Fitting a small helical binder to Cytospin-A

A phenylalanine near the start of the Cytospin-A sequence offered its aromatic ring to two helices of a 68-residue minibinder. Beside it lay a more polar surface, made of basic side chains, a serine-bearing loop and a tryptophan. Every structure and binding effect described here was computed, not measured.

Target sequence: QDGFNMLLRRHGGSKRNSLLRWCQSRTQGYKNIDITNFSSSWADGLAFCAVYHSYLPSHISYSTLAPENKRENLGLAFKTGEAVGIGRTLTVEEMLRADGPNWQRVLGYVESIYRHFEM

Starting binder: QRPMTRRERLEYYLGRYPQFREYWRLFRERLRRRAGMESVEEVLRNNAALDTFLQLAETEIERLEAQQ

Backbone model:
Amino acid sequence: QDGFNMLLRRHGGSKRNSLLRWCQSRTQGYKNIDITNFSSSWADGLAFCAVYHSYLPSHISYSTLAPENKRENLGLAFKTGEAVGIGRTLTVEEMLRADGPNWQRVLGYVESIYRHFEM
Amino acid sequence: QRPMTRRERLEYYLGRYPQFREYWRLFRERLRRRAGMESVEEVLRNNAALDTFLQLAETEIERLEAQQ
């Protein structure tokens, strides 16, 4: 058994991996989505918008969104979350940093989306 | 003090945790098989690949440090 498979097996049931699989499931079929991590996969804002749209289709016109409009996408997502009571714990600026956002902060925000809609 | 770049984090973890060197090699082999990334330079230019590995590594580091 190779060492990378051991690392995956050790963390396959982790909260990080469970939440990642949930994000992937909720966004299945959404255009321009490829969620593989909790930083660069979320930087253009579309992943947040897709998760929110999956629960709140009337709040987000997903088909009109484009990956190049990162600030607009992120702003829309954070406004949408705030409108339904999900704390605005990320900023657009931190998401757009050249070396990416802190992934633990993104994980925490996504967990709060999960808790709001699934718990 | 500025945050470390993805490459700086990788280099630091591979130096600090020798067991991660084998994990890194195997991760690159997986990317070669599944995504056609034939060289280390290709992987190092791919932010999504680096983020995937680094987040798994950082999760493992948290586990190791909690055991101390």
């Amino acid at each position: 058994q190779d060492g990378f498979n051991m690392l995956l097996r050790r963390h396959g049931g982790s909260k990080r991996n469970s939440l990642l699989r949930w994000c992937q499931s909720r966004t299945q079929g959404y255009k321009n989505i490829d969620i593989t991590n909790f930083s660069s996969s979320w930087a253009d804002g579309l992943a947040f918008c897709a998760v929110y749209h999956s629960y709140l289709p009337s709040h987000i016109s997903y088909s009109t969104l484009a990956p190049e409009n990162k600030r607009e996408n992120l702003g829309l997502a954070f406004k949408t979350g705030e409108a339904v009571g999900i704390g605005r714990t990320l900023t657009v600026e931190e998401m757009l940093r050249a070396d990416g956002p802190n992934w633990q902060r993104v994980l925490g925000y996504v967990e709060s989306i999960y808790r709001h809609f699934e718990m | 003090q500025r945050p470390m770049t993805r490459r700086e984090r990788l280099e630091y973890y591979l130096g600090r945790y020798p067991q991660f060197r084998e994990y890194w090699r195997l991760f690159r082999e997986r990317l070669r098989r599944r995504a056609g990334m034939e060289s280390v330079e290709e992987v190092l230019r791919n932010n999504a690949a680096l983020d995937t590995f680094l987040q798994l590594a950082e999760t493992e580091i948290e586990r190791l440090e909690a055991q101390q």

The binder's second helix lay against target Gly3, Phe4 and Leu7, while its fourth reached from target Ser40 to Arg10. Each mutant was built from and compared with the reference, meaning the best design so far.

The first edit, L26E, replaced a second-helix leucine that rested on target Gly3 and Phe4. Through this edit, predicted affinity rose, and the mutant became the reference. The glutamate still touched Phe4 and added a hydrogen bond to its backbone. Backbone amides near the start of a helix often lack partners, which probably made a carboxylate welcome.

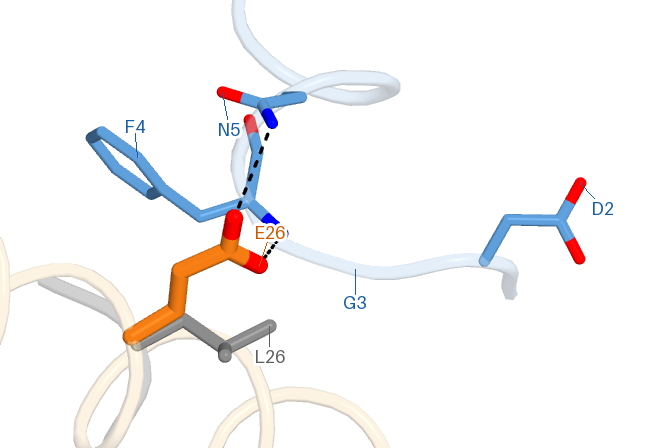
L26E beside target Asp2, Gly3, Phe4 and Asn5, with the old side chain gray, the new one orange and target residues blue. Here and below, any dashes link polar atoms that lie close in one sampled model; the text goes by what most predictions agree on, which may be fewer bonds.

T5H and E60K changed a loop threonine that grazed target Asp99 and a fourth-helix glutamate that touched target Leu7, formed a salt bridge with Arg10 and hydrogen-bonded to His11. The pair appeared highly detrimental to predicted binding. No reliable bound arrangement emerged. Lysine may have turned attraction to Arg10 into repulsion, although the histidine could also have contributed.

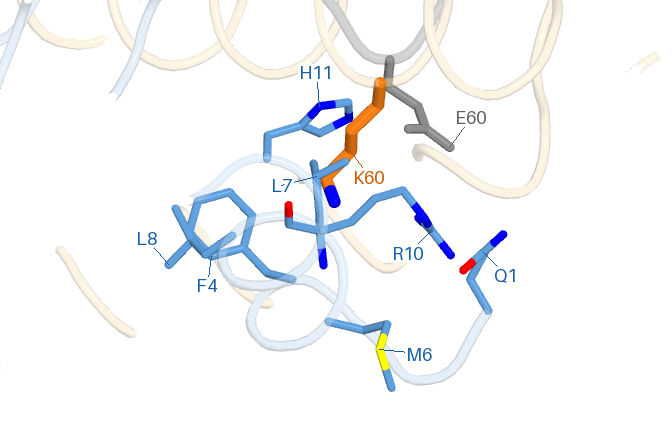
E60K laid onto the reference pose, near target Leu7, Arg10 and His11.

E60L removed the same glutamate, while Q19H changed a second-helix residue with no lasting target contact. This mutant lost affinity in the model. Leu60 settled on target Leu8 without the former polar bonds, and binder Glu26 lost its hold on target Phe4. New hydrogen bonds from binder Arg63 and Gln67 to target His11 apparently did not compensate.

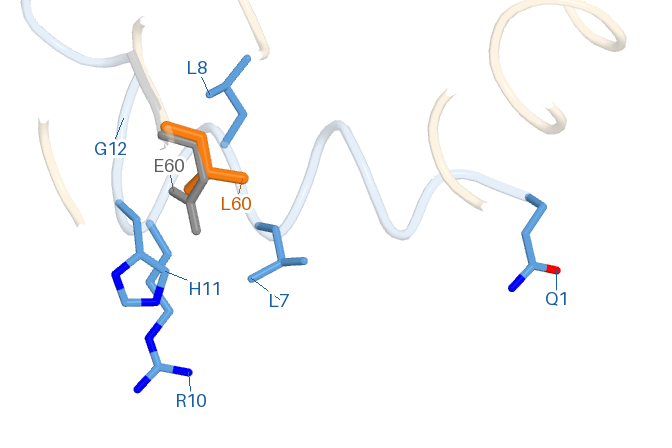
E60L with target Leu7, Leu8, Arg10 and His11.

Next came R6I and E22Q. Binder Arg6, in the first helix, brushed target Ser40 and the loop from Ala98 to Gly100, and binder Glu22 just reached target Gln1. Together the edits hurt predicted binding severely. The binder could no longer be placed with confidence, a result that such faint contacts did not explain.

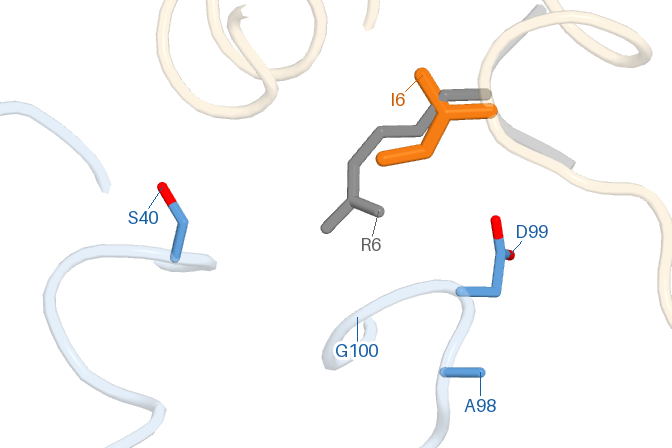
R6I with target Ser40, Ala98, Asp99 and Gly100.

F53L replaced a fourth-helix phenylalanine that lay against target Phe4. The edit was expected to lower affinity sharply, and it yielded no dependable complex. Because leucine is also hydrophobic, the loss suggested that the size or flat face of the ring mattered.

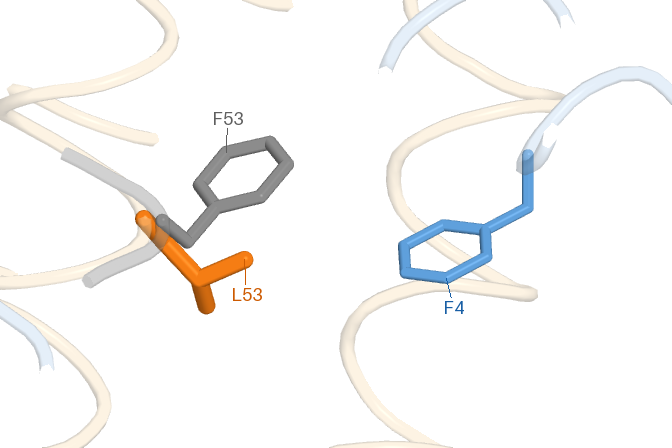
F53L beside target Phe4.

A35L altered a second-helix alanine with no steady target partner, and T59L a fourth-helix threonine that touched target His11. With these edits, computed affinity rose greatly, and both entered the reference. Leu35 remained out of contact, whereas Leu59 spanned target His11, Arg16 and Trp103. Binder Gln55 also gained a hydrogen bond to target Arg16, and binder Arg6 one to the backbone of target Ala98. Leucine plausibly filled the space between the two rings and the arginine's hydrocarbon stem, but neither edit was tested alone.

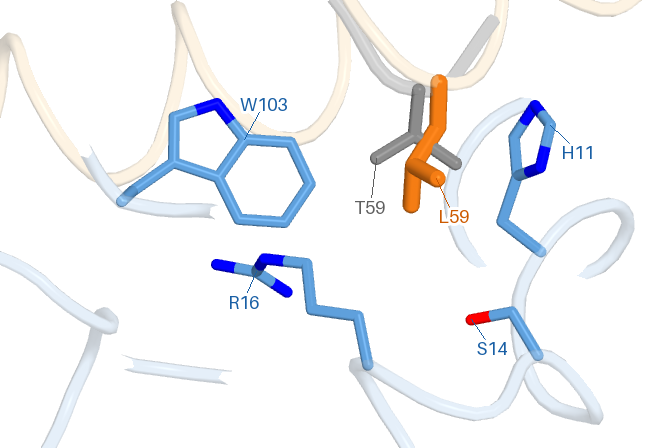
T59L among target His11, Ser14, Arg16 and Trp103.

R30I exchanged a second-helix arginine that leaned on target Phe4. In the calculation it appeared strongly detrimental to binding. Isoleucine touched Phe4 too, so the contacts left the loss unexplained.

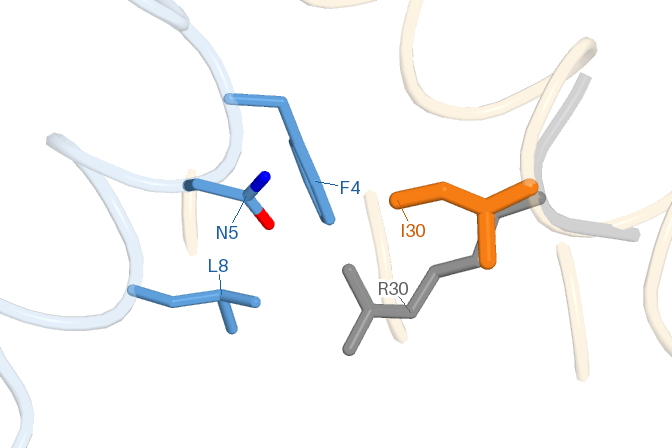
R30I with target Phe4, Asn5 and Leu8.

Y23F removed the hydroxyl from a second-helix tyrosine lying on target Gly3 and Leu7, and N47D placed a charge on a fourth-helix residue that skimmed target Ser40. The mutant lost predicted affinity. Phe23 kept those neighbors and added target Met6, Asp47 stayed peripheral, and binder Arg6 lost its bond to target Ala98. The cost could not be assigned to either edit.

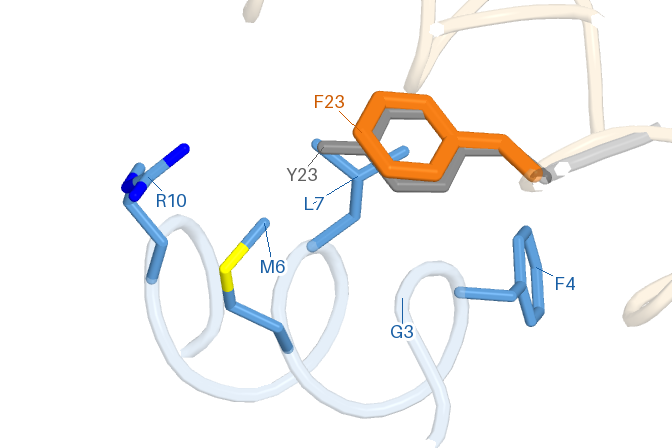
Y23F with target Gly3, Phe4, Met6 and Leu7.

Another mutant combined E26Y with R63D. Binder Glu26 hydrogen-bonded to the backbone of target Gly3 and Phe4 but sat near the like-charged Asp2, much as binder Arg63 sat against target Arg10. The pair badly hurt modelled binding. Asp63 formed a salt bridge with Arg10, yet Tyr26 touched only Asp2, and binder Glu60 lost its packing against Arg10. The backbone bonds may have been worth more than relief from either repulsion.

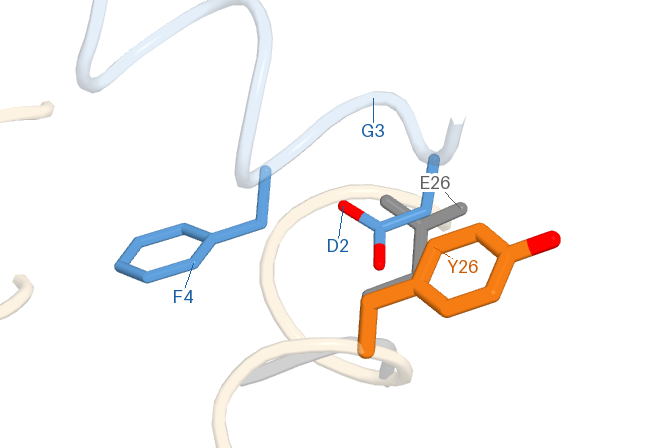
E26Y beside target Asp2, Gly3 and Phe4.

T5I and R9E changed the loop threonine resting on target Asp99 and a first-helix arginine at the edge of target Trp103. They were expected to lower affinity greatly, and no convincing placement was found. A new negative charge in the region facing Asp99 might have been unfavorable, but the contacts established no cause.

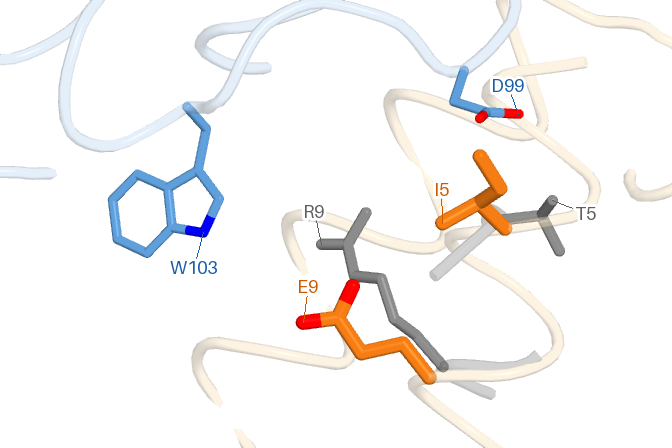
R9E and T5I laid onto the reference pose, with target Asp99 and Trp103.

L59Y and E60F put aromatic rings in place of the leucine touching target His11, Arg16 and Trp103 and the glutamate paired with target Arg10. With this change, predicted affinity fell steeply. Tyr59 reached target Gly12 and Gly13 but left His11, while Phe60 lay on Leu7 and His11 without polar bonds. Binder Glu26 and Arg30 also lost interactions with target Phe4, suggesting that the added bulk shifted the binder.

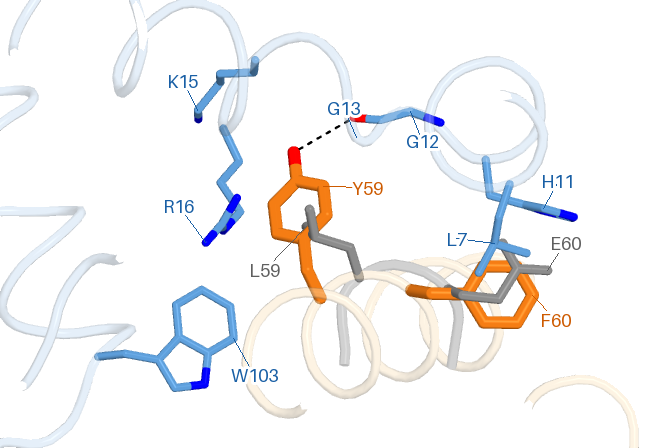
L59Y and E60F with target Leu7, His11, Gly12, Arg16 and Trp103.

N47Y enlarged the asparagine near target Ser40, and E58L removed a fourth-helix glutamate hydrogen-bonded to target Trp103. The combination appeared very harmful to computed binding, leaving the complex uncertain. Leucine cannot accept a hydrogen bond from tryptophan, though crowding by the tyrosine was another possible cause.

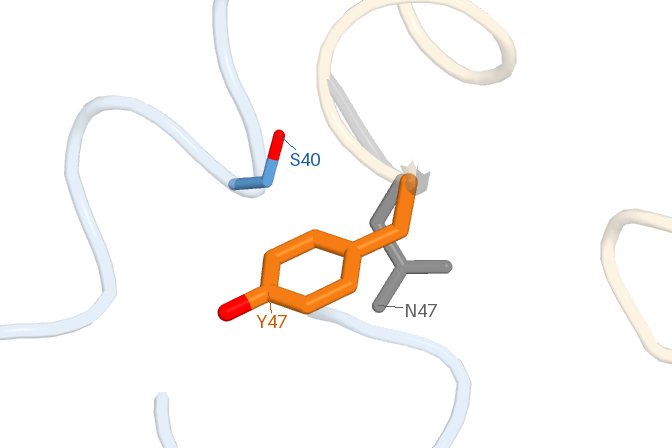
N47Y laid onto the reference pose, beside target Ser40.

Q55R and L56Y altered the middle of the fourth helix. Gln55 hydrogen-bonded to target Arg16, Ser39 and the Phe38 backbone, and Leu56 nestled against target Phe4 and Leu8. The mutant lost much of its predicted affinity and had no trustworthy bound structure. Arginine probably repelled Arg16, and tyrosine may have been too large for its space.

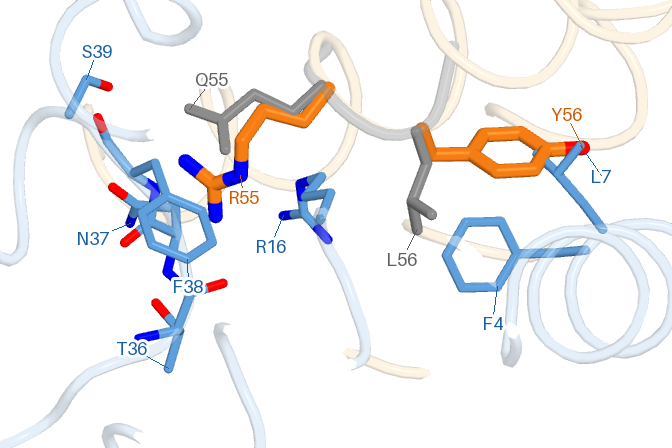
Q55R and L56Y laid onto the reference pose, near target Phe4, Arg16, Phe38 and Ser39.

Q55E then changed the same glutamine, accompanied by R30I at the position facing target Phe4. This pair helped predicted binding, and both edits passed into the reference. Ile30 still touched Phe4. Glu55 formed a salt bridge with target Arg16, retained the bonds to Phe38 and Ser39, and added one to the Ser39 backbone, although binder Asp51 lost its own bond to that serine. Since R30I alone had fared poorly against the same reference, the gain pointed to Q55E. Glutamate presumably preserved glutamine's fit while supplying a complementary charge.

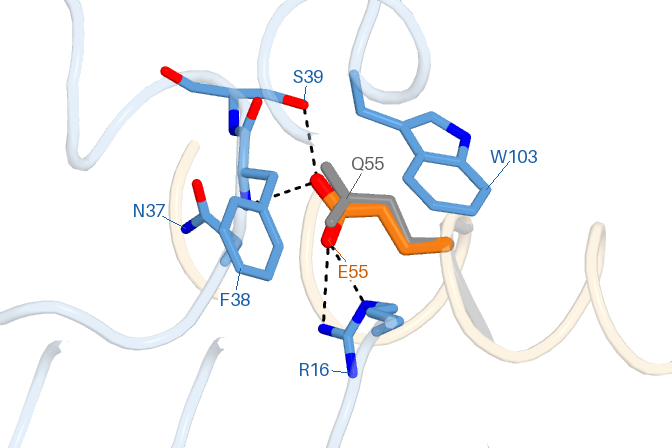
Q55E among target Arg16, Asn37, Phe38, Ser39 and Trp103.

A48R lengthened a fourth-helix alanine that lightly met target Thr36, Asn37 and Ser40. It was expected to lower affinity, even though the arginine formed a salt bridge with target Asp34. A peripheral ion pair may not have repaid the cost of ordering a long side chain and stripping away its water.

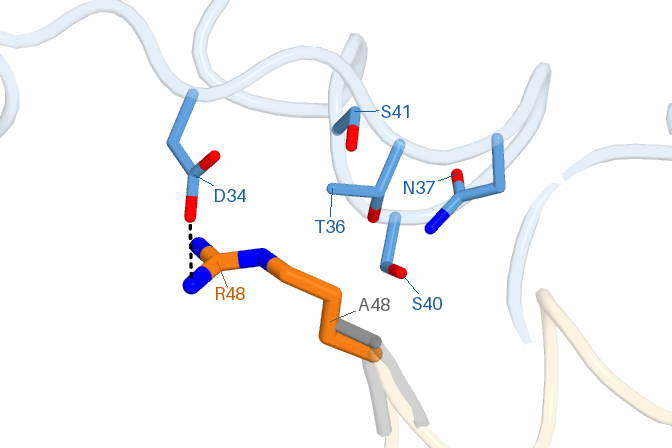
A48R with target Asp34, Thr36, Asn37 and Ser40.

R2P and M4L lay in the binder's opening loop, where Arg2 had no stable target contact and Met4 grazed target Asp99. With these edits, predicted affinity held about steady, and the reference was retained. Both new residues remained as marginal as the old ones.

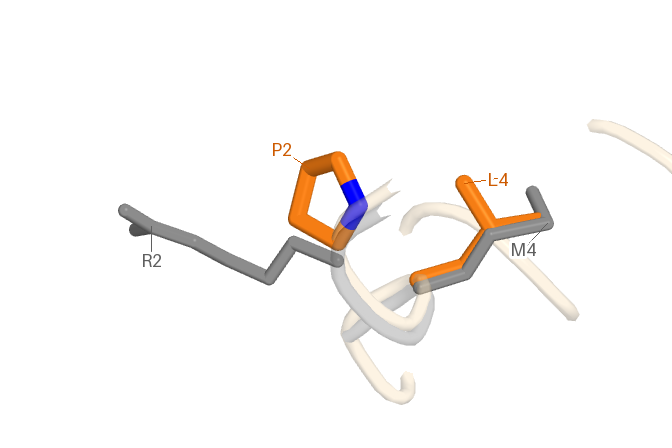
M4L and R2P, with no target residue close enough to draw.

M4L was also paired with E62A, at a fourth-helix position lacking a regular target partner. The pair appeared inconsequential for modelled binding and was not kept. Ala62 likewise made no steady contact, so there was probably little to lose.

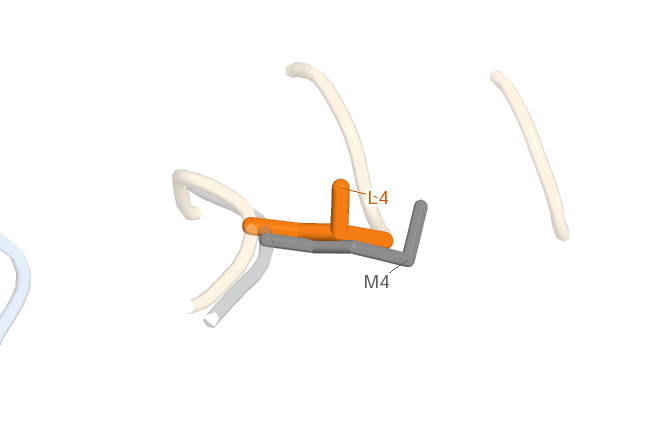
M4L, with no target residue within drawing range.

M4L by itself changed only the methionine at the fringe of target Asp99. This mutant roughly kept its predicted affinity and did not replace the reference. Leucine touched Asp99 just as lightly, consistent with a position that contributed little.

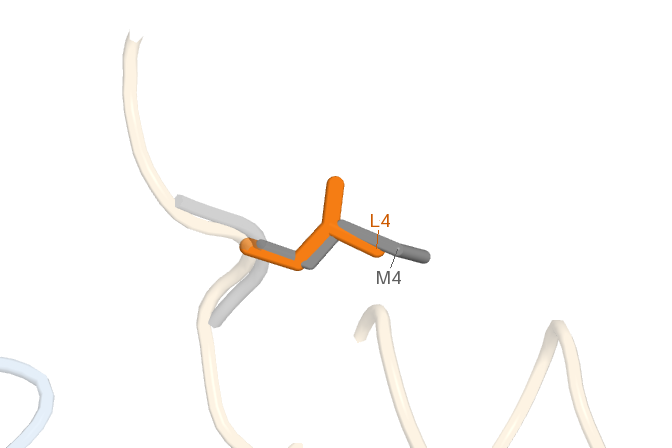
M4L in close-up, with no target residue near enough to show.

The best design overall carried L26E, R30I, A35L, Q55E and T59L. It was predicted to bind far better than the starting binder, with a confidently modelled interface.

Final binder: QRPMTRRERLEYYLGRYPQFREYWREFREILRRRLGMESVEEVLRNNAALDTFLELAELEIERLEAQQ

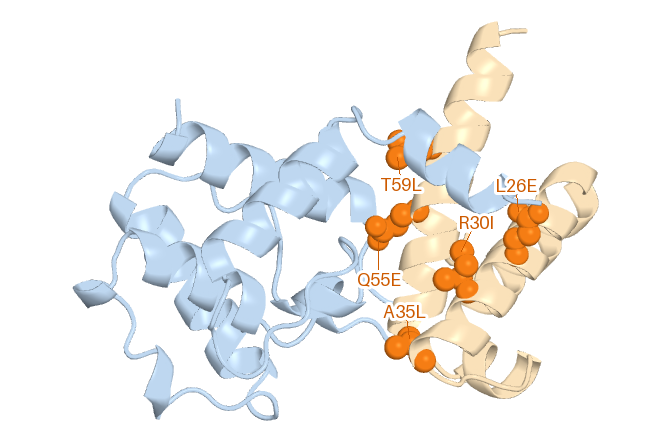
The whole final complex, with the target pale blue, the binder pale orange and side chains that differ from the start as orange spheres.

The predictions favored a hydrophobic enclosure for target Phe4, built from binder Tyr23, Phe27, Phe53 and Leu56, with the ring at position 53 preserved. Binder Ile30 joined that enclosure but was never shown to be an advantage. At its rim, binder position 26 was best served by a glutamate able to bond to the target backbone. Along the fourth helix, the favored design used acidic side chains with specific partners: Asp51 for target Ser40, Glu55 for target Arg16, Phe38 and Ser39, Glu58 for target Trp103, and Glu60 for target Arg10 and His11. Between them, a medium-sized hydrophobic residue at position 59 covered target His11, Arg16 and Trp103.

The predictions disfavored arginine at binder position 48 and, on the less direct evidence of paired edits, positive charge at 55 or 60, loss of the carboxylates at 26, 58 or 60, and tyrosine at 56 or 59. The edits tried at binder positions 2, 4 and 62 were tolerated, whereas mutants that altered 5, 6 or 9 fared badly despite sparse contacts there.